Engineer: The target is a UPF0547 domain-containing protein from an Actinomycetota bacterium.

Target sequence: MSSELERAEAELVAGKNGKALRLAWNVVLDALRRKDVEVLRRAADLSTQIAEASSGKDREGAEQLARYAIASIDDIENGTTQPSFWQKVLGKSAIPTKKCPDCAETIKREAQVCRFCGYRYTPSE

Starting minibinder: SRKEALKEILEIIEKLEKSGFPYAAYLAIGLLYKNDITKDELIKALGAKDEEEFDDMIWDIDDETLKELIKFVKKLINQ

Computed backbone of the complex, before any changes:
Amino acid sequence: MSSELERAEAELVAGKNGKALRLAWNVVLDALRRKDVEVLRRAADLSTQIAEASSGKDREGAEQLARYAIASIDDIENGTTQPSFWQKVLGKSAIPTKKCPDCAETIKREAQVCRFCGYRYTPSE
Amino acid sequence: SRKEALKEILEIIEKLEKSGFPYAAYLAIGLLYKNDITKDELIKALGAKDEEEFDDMIWDIDDETLKELIKFVKKLINQ
Repeated sequence: MSSELERAEAELVAGKNGKALRLAWNVVLDALRRKDVEVLRRAADLSTQIAEASSGKDREGAEQLARYAIASIDDIENGTTQPSFWQKVLGKSAIPTKKCPDCAETIKREAQVCRFCGYRYTPSE
Repeated sequence: SRKEALKEILEIIEKLEKSGFPYAAYLAIGLLYKNDITKDELIKALGAKDEEEFDDMIWDIDDETLKELIKFVKKLINQ
């Protein structure tokens, strides 16, 4: 039923941005499983609208979903490598990371200890 | 090869799990679908009784869902 995408749109019009986002994620996963580019494109457009209407976690999630849908369309139509695909989807702002000053391995920005070499960050505010 | 593709997928999913990224379970499941893993296989791997419970589990965005997916991919690699 094309209605799940329509239901997500209706929830957005009703101001229920979180519910619209949950429905949009489910639409994208189902469309990806079926490789349905038309639905992915509509879902990407909807995700952008949800992001524009949202802030905080909902906005970040909607921006991520739009990237995911768009990258998935590109992958279906043109083929991409796994690293190239995930670079498009995740972007640096989507997963906050930093480089360890001792070993240069990439770790979570919030990490207090590098899990690779044991370097310990000094506590800071 | 399929085994090498699965190892790359595992690395990505493990990175997602450690990042604390919101919606990481959705990204991981989408990656598995792109690599010919079926929804039924994932429903069984997560121990969900049906699609509704499965959808709730992945929406909750908890570490246990990603850990179960990691176990599943490791099992596939070792077949």

Analyst: Every structure and outcome here is a computed prediction, not a laboratory measurement.

Engineer: The first mutant changes binder leucine 27 to lysine. This helix 2 leucine rests against target Trp25, Tyr68, Trp86 and Val89.

Analyst: The modelled interface deteriorates, and no reliable binding arrangement emerges. Burying a charge among these hydrophobic side chains is probably costly.

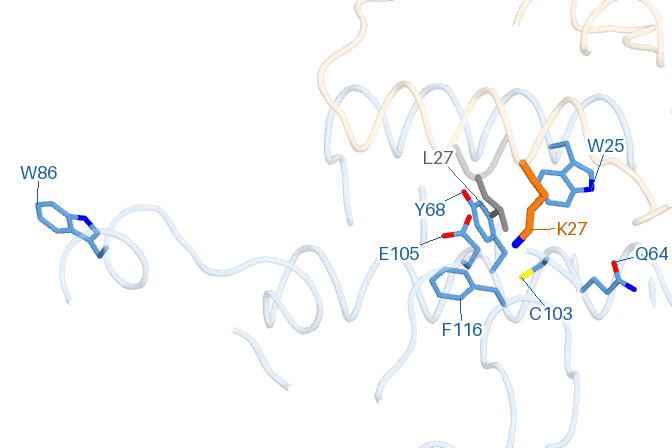
Leucine 27 to lysine near target Trp25, Tyr68 and Trp86, with the old side chain gray, the new one orange and target residues blue. In every panel, a dashed line is a polar contact in that particular model; the text follows the consensus of the predictions, so the two can differ.

Engineer: What about binder glutamate 8 to methionine, in helix 1? The glutamate has no consistent target partner.

Analyst: That makes the modelled interface deteriorate. Met8 only grazes target Pro83 and the binder shifts, though the contacts don't explain the decline.

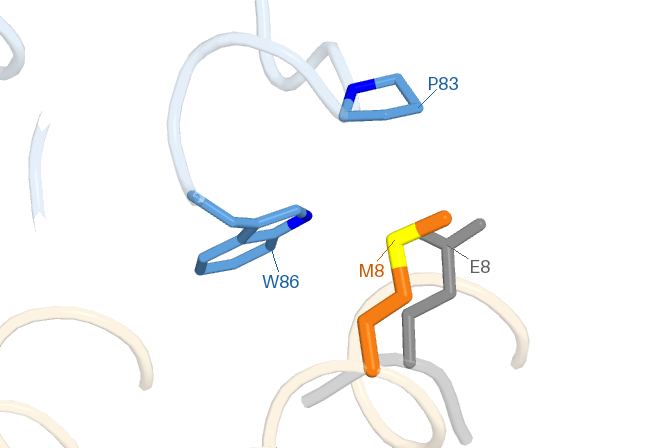
Glutamate 8 to methionine near target Pro83 and Trp86, with the old binder superimposed on the new pose.

Engineer: And binder leucine 16 to isoleucine? This helix 1 leucine touches target Leu90.

Analyst: The modelled interface holds steady. Ile16 meets target Trp86 instead, apparently an even exchange of hydrophobic contacts. The starting design remains the running best.

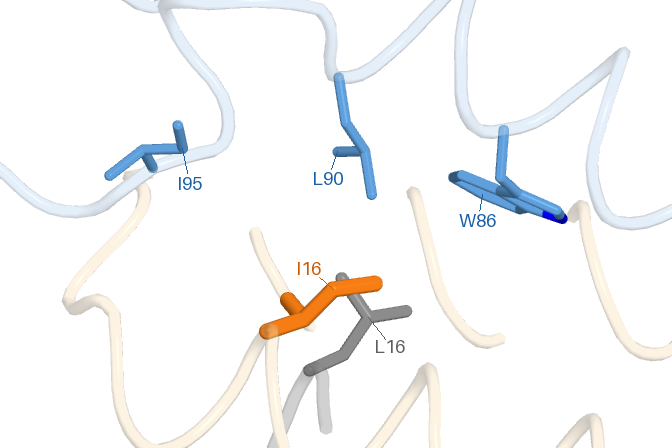
Leucine 16 to isoleucine beside target Trp86, Leu90 and Ile95.

Engineer: In helix 2, binder isoleucine 29 to asparagine? The isoleucine lies against target Leu29.

Analyst: The modelled interface deteriorates sharply, leaving the binder's placement uncertain. A polar amide is likely a poor partner for that leucine.

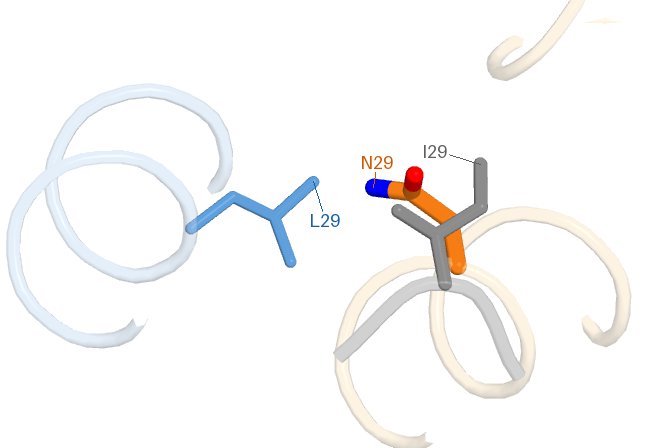
Isoleucine 29 to asparagine by target Leu29, with the mutant overlaid on the earlier pose.

Engineer: Suppose we change binder leucine 27 to proline, at the site touching target Trp25, Tyr68, Trp86 and Val89.

Analyst: The modelled interface is essentially unchanged, so the leucine stays. Pro27 keeps only target Trp25, while binder Tyr23 gains a hydrogen bond to target Asp58. Proline can strain a helix, but being uncharged may make it acceptable here.

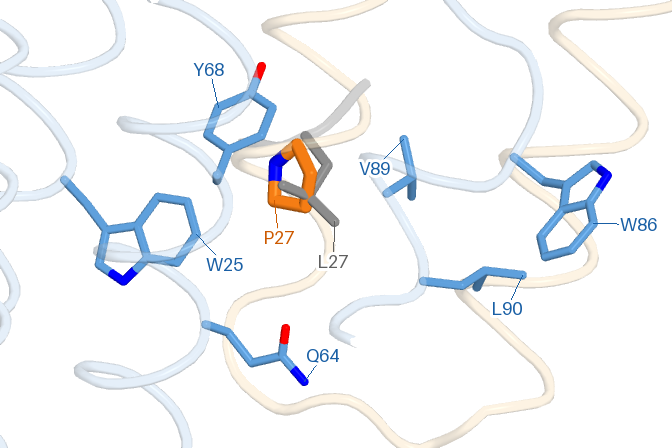
Leucine 27 to proline among target Trp25, Tyr68, Trp86 and Val89.

Engineer: How about binder glycine 30 to alanine? This helix 2 glycine brushes target Leu29, Leu32 and Tyr68.

Analyst: Here the modelled interface deteriorates, with no dependable pose. The helix may sit too close to the target for even an added methyl group.

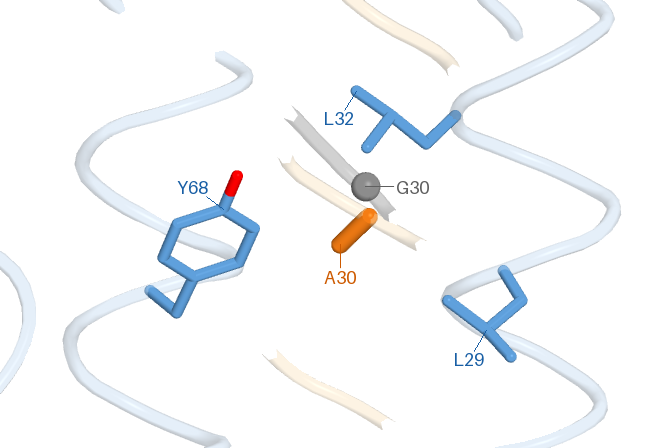
Glycine 30 to alanine facing target Leu29, Leu32 and Tyr68.

Engineer: Then binder lysine 34 to aspartate. The helix 2 lysine touches target Leu32 and forms a salt bridge with target Asp75.

Analyst: The modelled interface deteriorates badly, and the binder cannot be placed with confidence. Reversing the charge presumably turns attraction to that aspartate into repulsion.

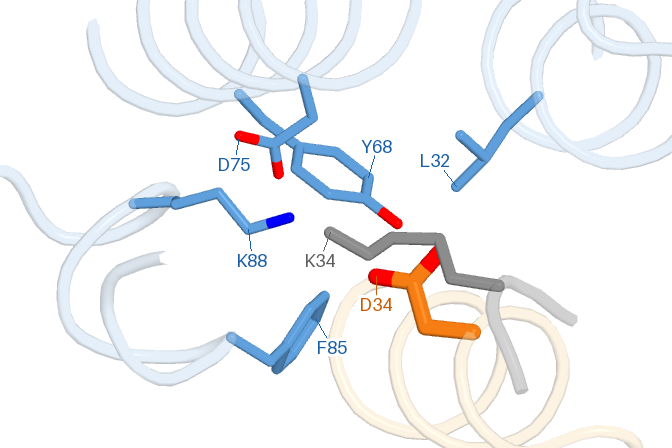
Lysine 34 to aspartate near target Leu32 and Asp75.

Engineer: What happens with binder phenylalanine 21 to valine? It sits in the loop after helix 1, against target Gln64.

Analyst: The modelled interface improves greatly, making this the running best. Val21 nestles against target Val89 and Ser93. Binder Pro22 and Leu31 gain backbone hydrogen bonds to target Gln64 and Tyr68 respectively, and binder Lys34 bonds to target Ser72. The smaller side chain may let the loop settle more snugly.

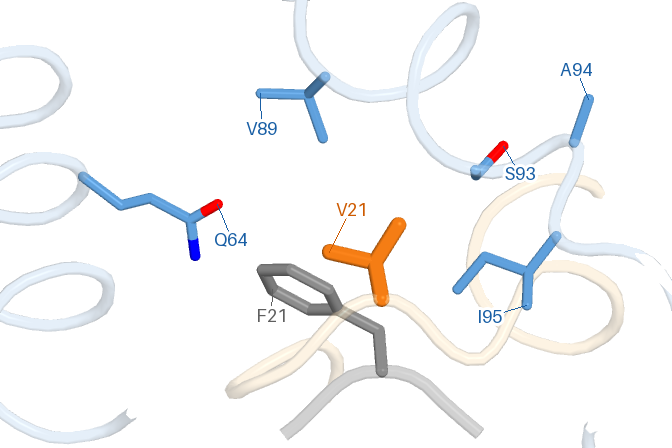
Phenylalanine 21 to valine near target Gln64, Val89 and Ser93.

Engineer: With Val21 in place, what about binder leucine 27 to lysine? The leucine now touches target Trp25, Tyr68, Phe85 and Trp86, with a backbone hydrogen bond to Tyr68.

Analyst: The modelled interface deteriorates severely. Lys27 retains target Trp25 and hydrogen-bonds to target Gln64, but the binder moves and its Leu16 and Val21 lose hydrophobic contacts. The aromatic patch again seems unsuited to a charge.

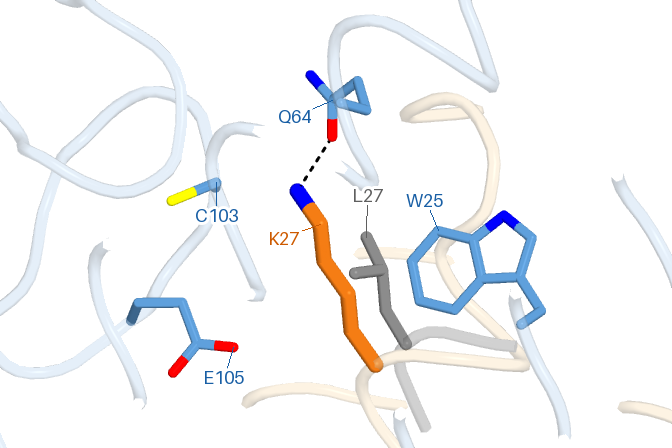
Leucine 27 to lysine near target Trp25 and Gln64, with the old binder superimposed on the new pose.

Engineer: And binder glutamate 8 to methionine on this background? The glutamate still lacks a regular target contact.

Analyst: This time the modelled interface deteriorates steeply. Met8 reaches target Gln82 and Pro83, but the binder shifts and its Lys15, Leu16 and Val21 lose contacts. A new hydrophobic contact at the edge may pull helix 1 out of place.

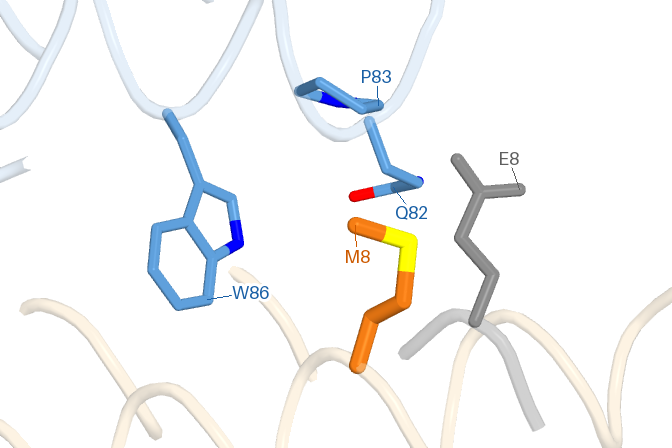
Glutamate 8 to methionine beside target Gln82, Pro83 and Trp86.

Engineer: Consider binder valine 21 to alanine. The valine contacts target Val89 and Ser93.

Analyst: The modelled interface deteriorates. Ala21 merely skims target Leu90, the pose moves, and binder Pro22 and Leu27 lose their backbone hydrogen bonds. Alanine seems too small for a spot where phenylalanine seems too large.

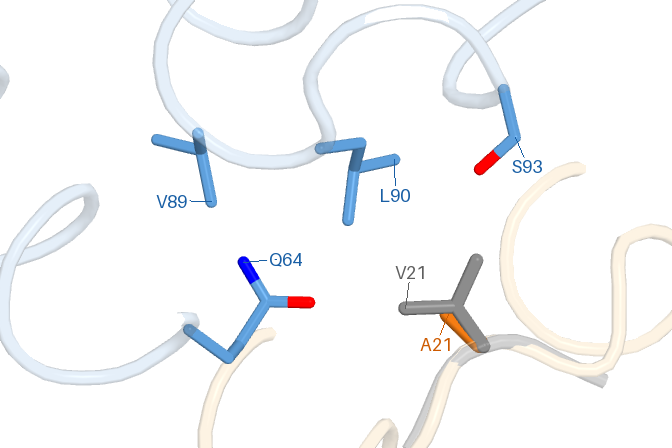
Valine 21 to alanine near target Val89, Leu90 and Ser93.

Engineer: What of binder serine 19 to histidine? This helix 1 serine rests on target Ser93.

Analyst: With that mutation the modelled interface deteriorates markedly. His19 finds no lasting partner, the binder shifts, and its Lys15, Val21 and Leu27 lose contacts. The ring may be too bulky beside this target loop.

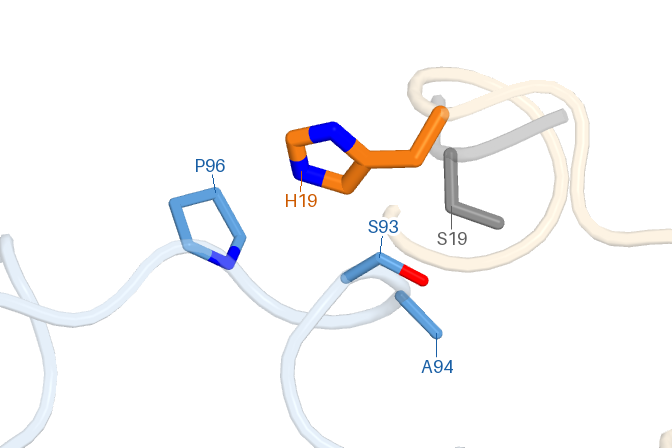
Serine 19 to histidine by target Ser93, Ala94 and Pro96.

Engineer: And binder serine 19 to threonine, from the same contact with target Ser93?

Analyst: The modelled interface stays about level, so the serine remains. Thr19 also loses that contact and the pose shifts, but binder Val21 trades target Val89 for Leu90. Small size may matter more here than the contact itself.

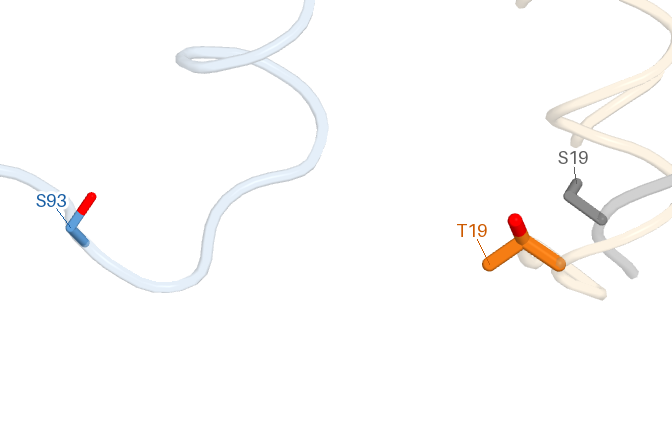
Serine 19 to threonine beside target Ser93.

Engineer: Take binder leucine 27 to arginine, where the leucine meets target Trp25, Tyr68, Phe85 and Trp86.

Analyst: The modelled interface deteriorates. In a shifted pose, Arg27 hydrogen-bonds to target Gln64 and the backbone of target Phe116, and touches target Cys117. Binder helix 1 loses contacts with target Trp86 and Leu90. As with lysine, new polar bonds apparently cannot replace the hydrophobic fit.

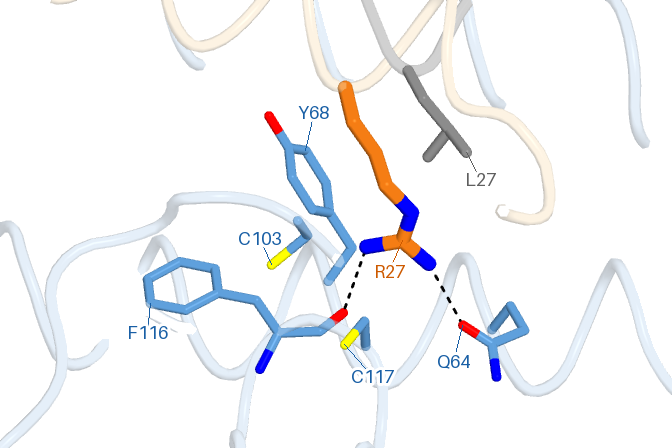
Leucine 27 to arginine near target Gln64, Phe116 and Cys117, with the old binder superimposed on the new pose.

Engineer: How does binder lysine 15 to leucine fare? The helix 1 lysine leans on target Leu90.

Analyst: The modelled interface improves, and this mutant becomes the running best. Leu15 meets target Ile95. As the pose adjusts, binder Ile12 gains target Gln82 and binder Val21 moves to target Leu90, though binder Leu27 loses its backbone hydrogen bond. Leucine probably suits these nonpolar neighbours better than a charged side chain.

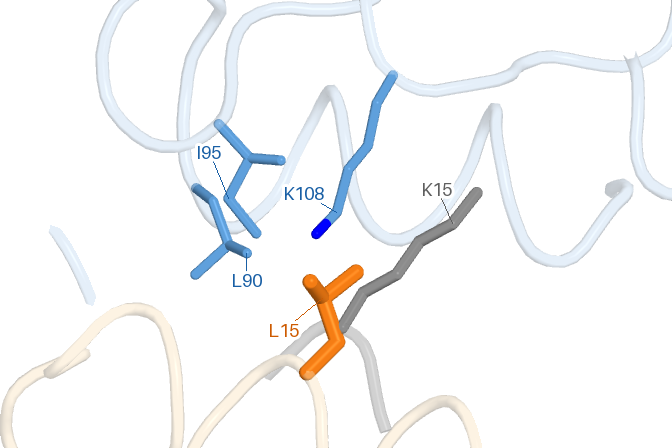
Lysine 15 to leucine near target Leu90, Ile95 and Lys108.

Engineer: And binder leucine 31 to isoleucine? This helix 2 leucine sits against target Trp86.

Analyst: The modelled interface deteriorates. Ile31 still touches that tryptophan, and binder Leu27 regains its backbone hydrogen bond while binder Pro22 loses its own. Branching nearer the backbone may fit less well, but the contacts give no clear explanation.

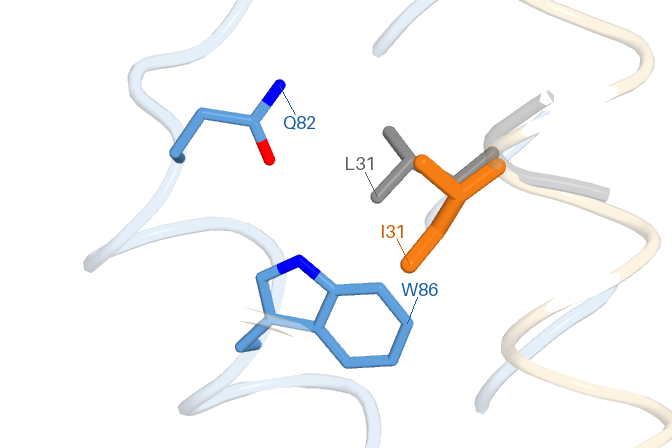
Leucine 31 to isoleucine beside target Gln82 and Trp86.

Engineer: Which design is best overall?

Analyst: The one carrying phenylalanine 21 to valine and lysine 15 to leucine. Its interface is confidently predicted and improves greatly on the start.

Final sequence: SRKEALKEILEIIELLEKSGVPYAAYLAIGLLYKNDITKDELIKALGAKDEEEFDDMIWDIDDETLKELIKFVKKLINQ

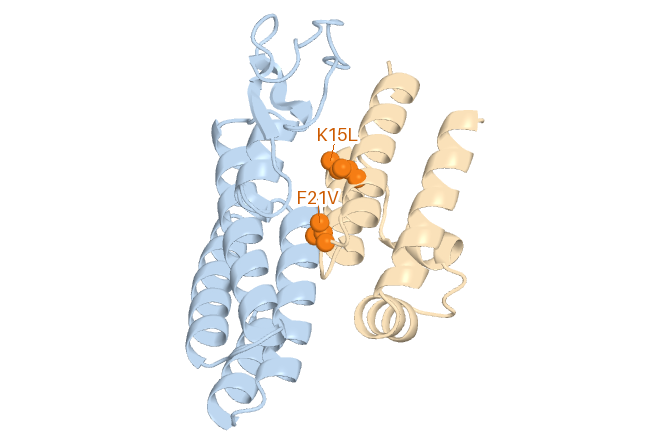
The final complex, with the target pale blue, the binder pale orange and the changed side chains as orange spheres.

Engineer: So what does this target want from a binder?

Analyst: The predictions favor a hydrophobic face. Binder Tyr23, Tyr26, Leu27, Ile29 and Tyr33 cover target Trp25 and Leu29, with Leu27 also reaching target Tyr68, Trp86 and Val89. Binder Ile12, Leu15, Leu16, Val21 and Leu31 cover target Trp86, Leu90 and Ile95. Salt bridges join binder Lys34 to target Asp75 and binder Asp56 to target Arg22, although the latter is never varied.

On the binder, the models prefer valine's intermediate size at 21, leucine at 15 and 31, glycine at 30 and a small residue at 19. They disfavor positive charge at 27, a polar amide at 29, negative charge at 34 and methionine at 8, even where a mutation adds contacts of its own.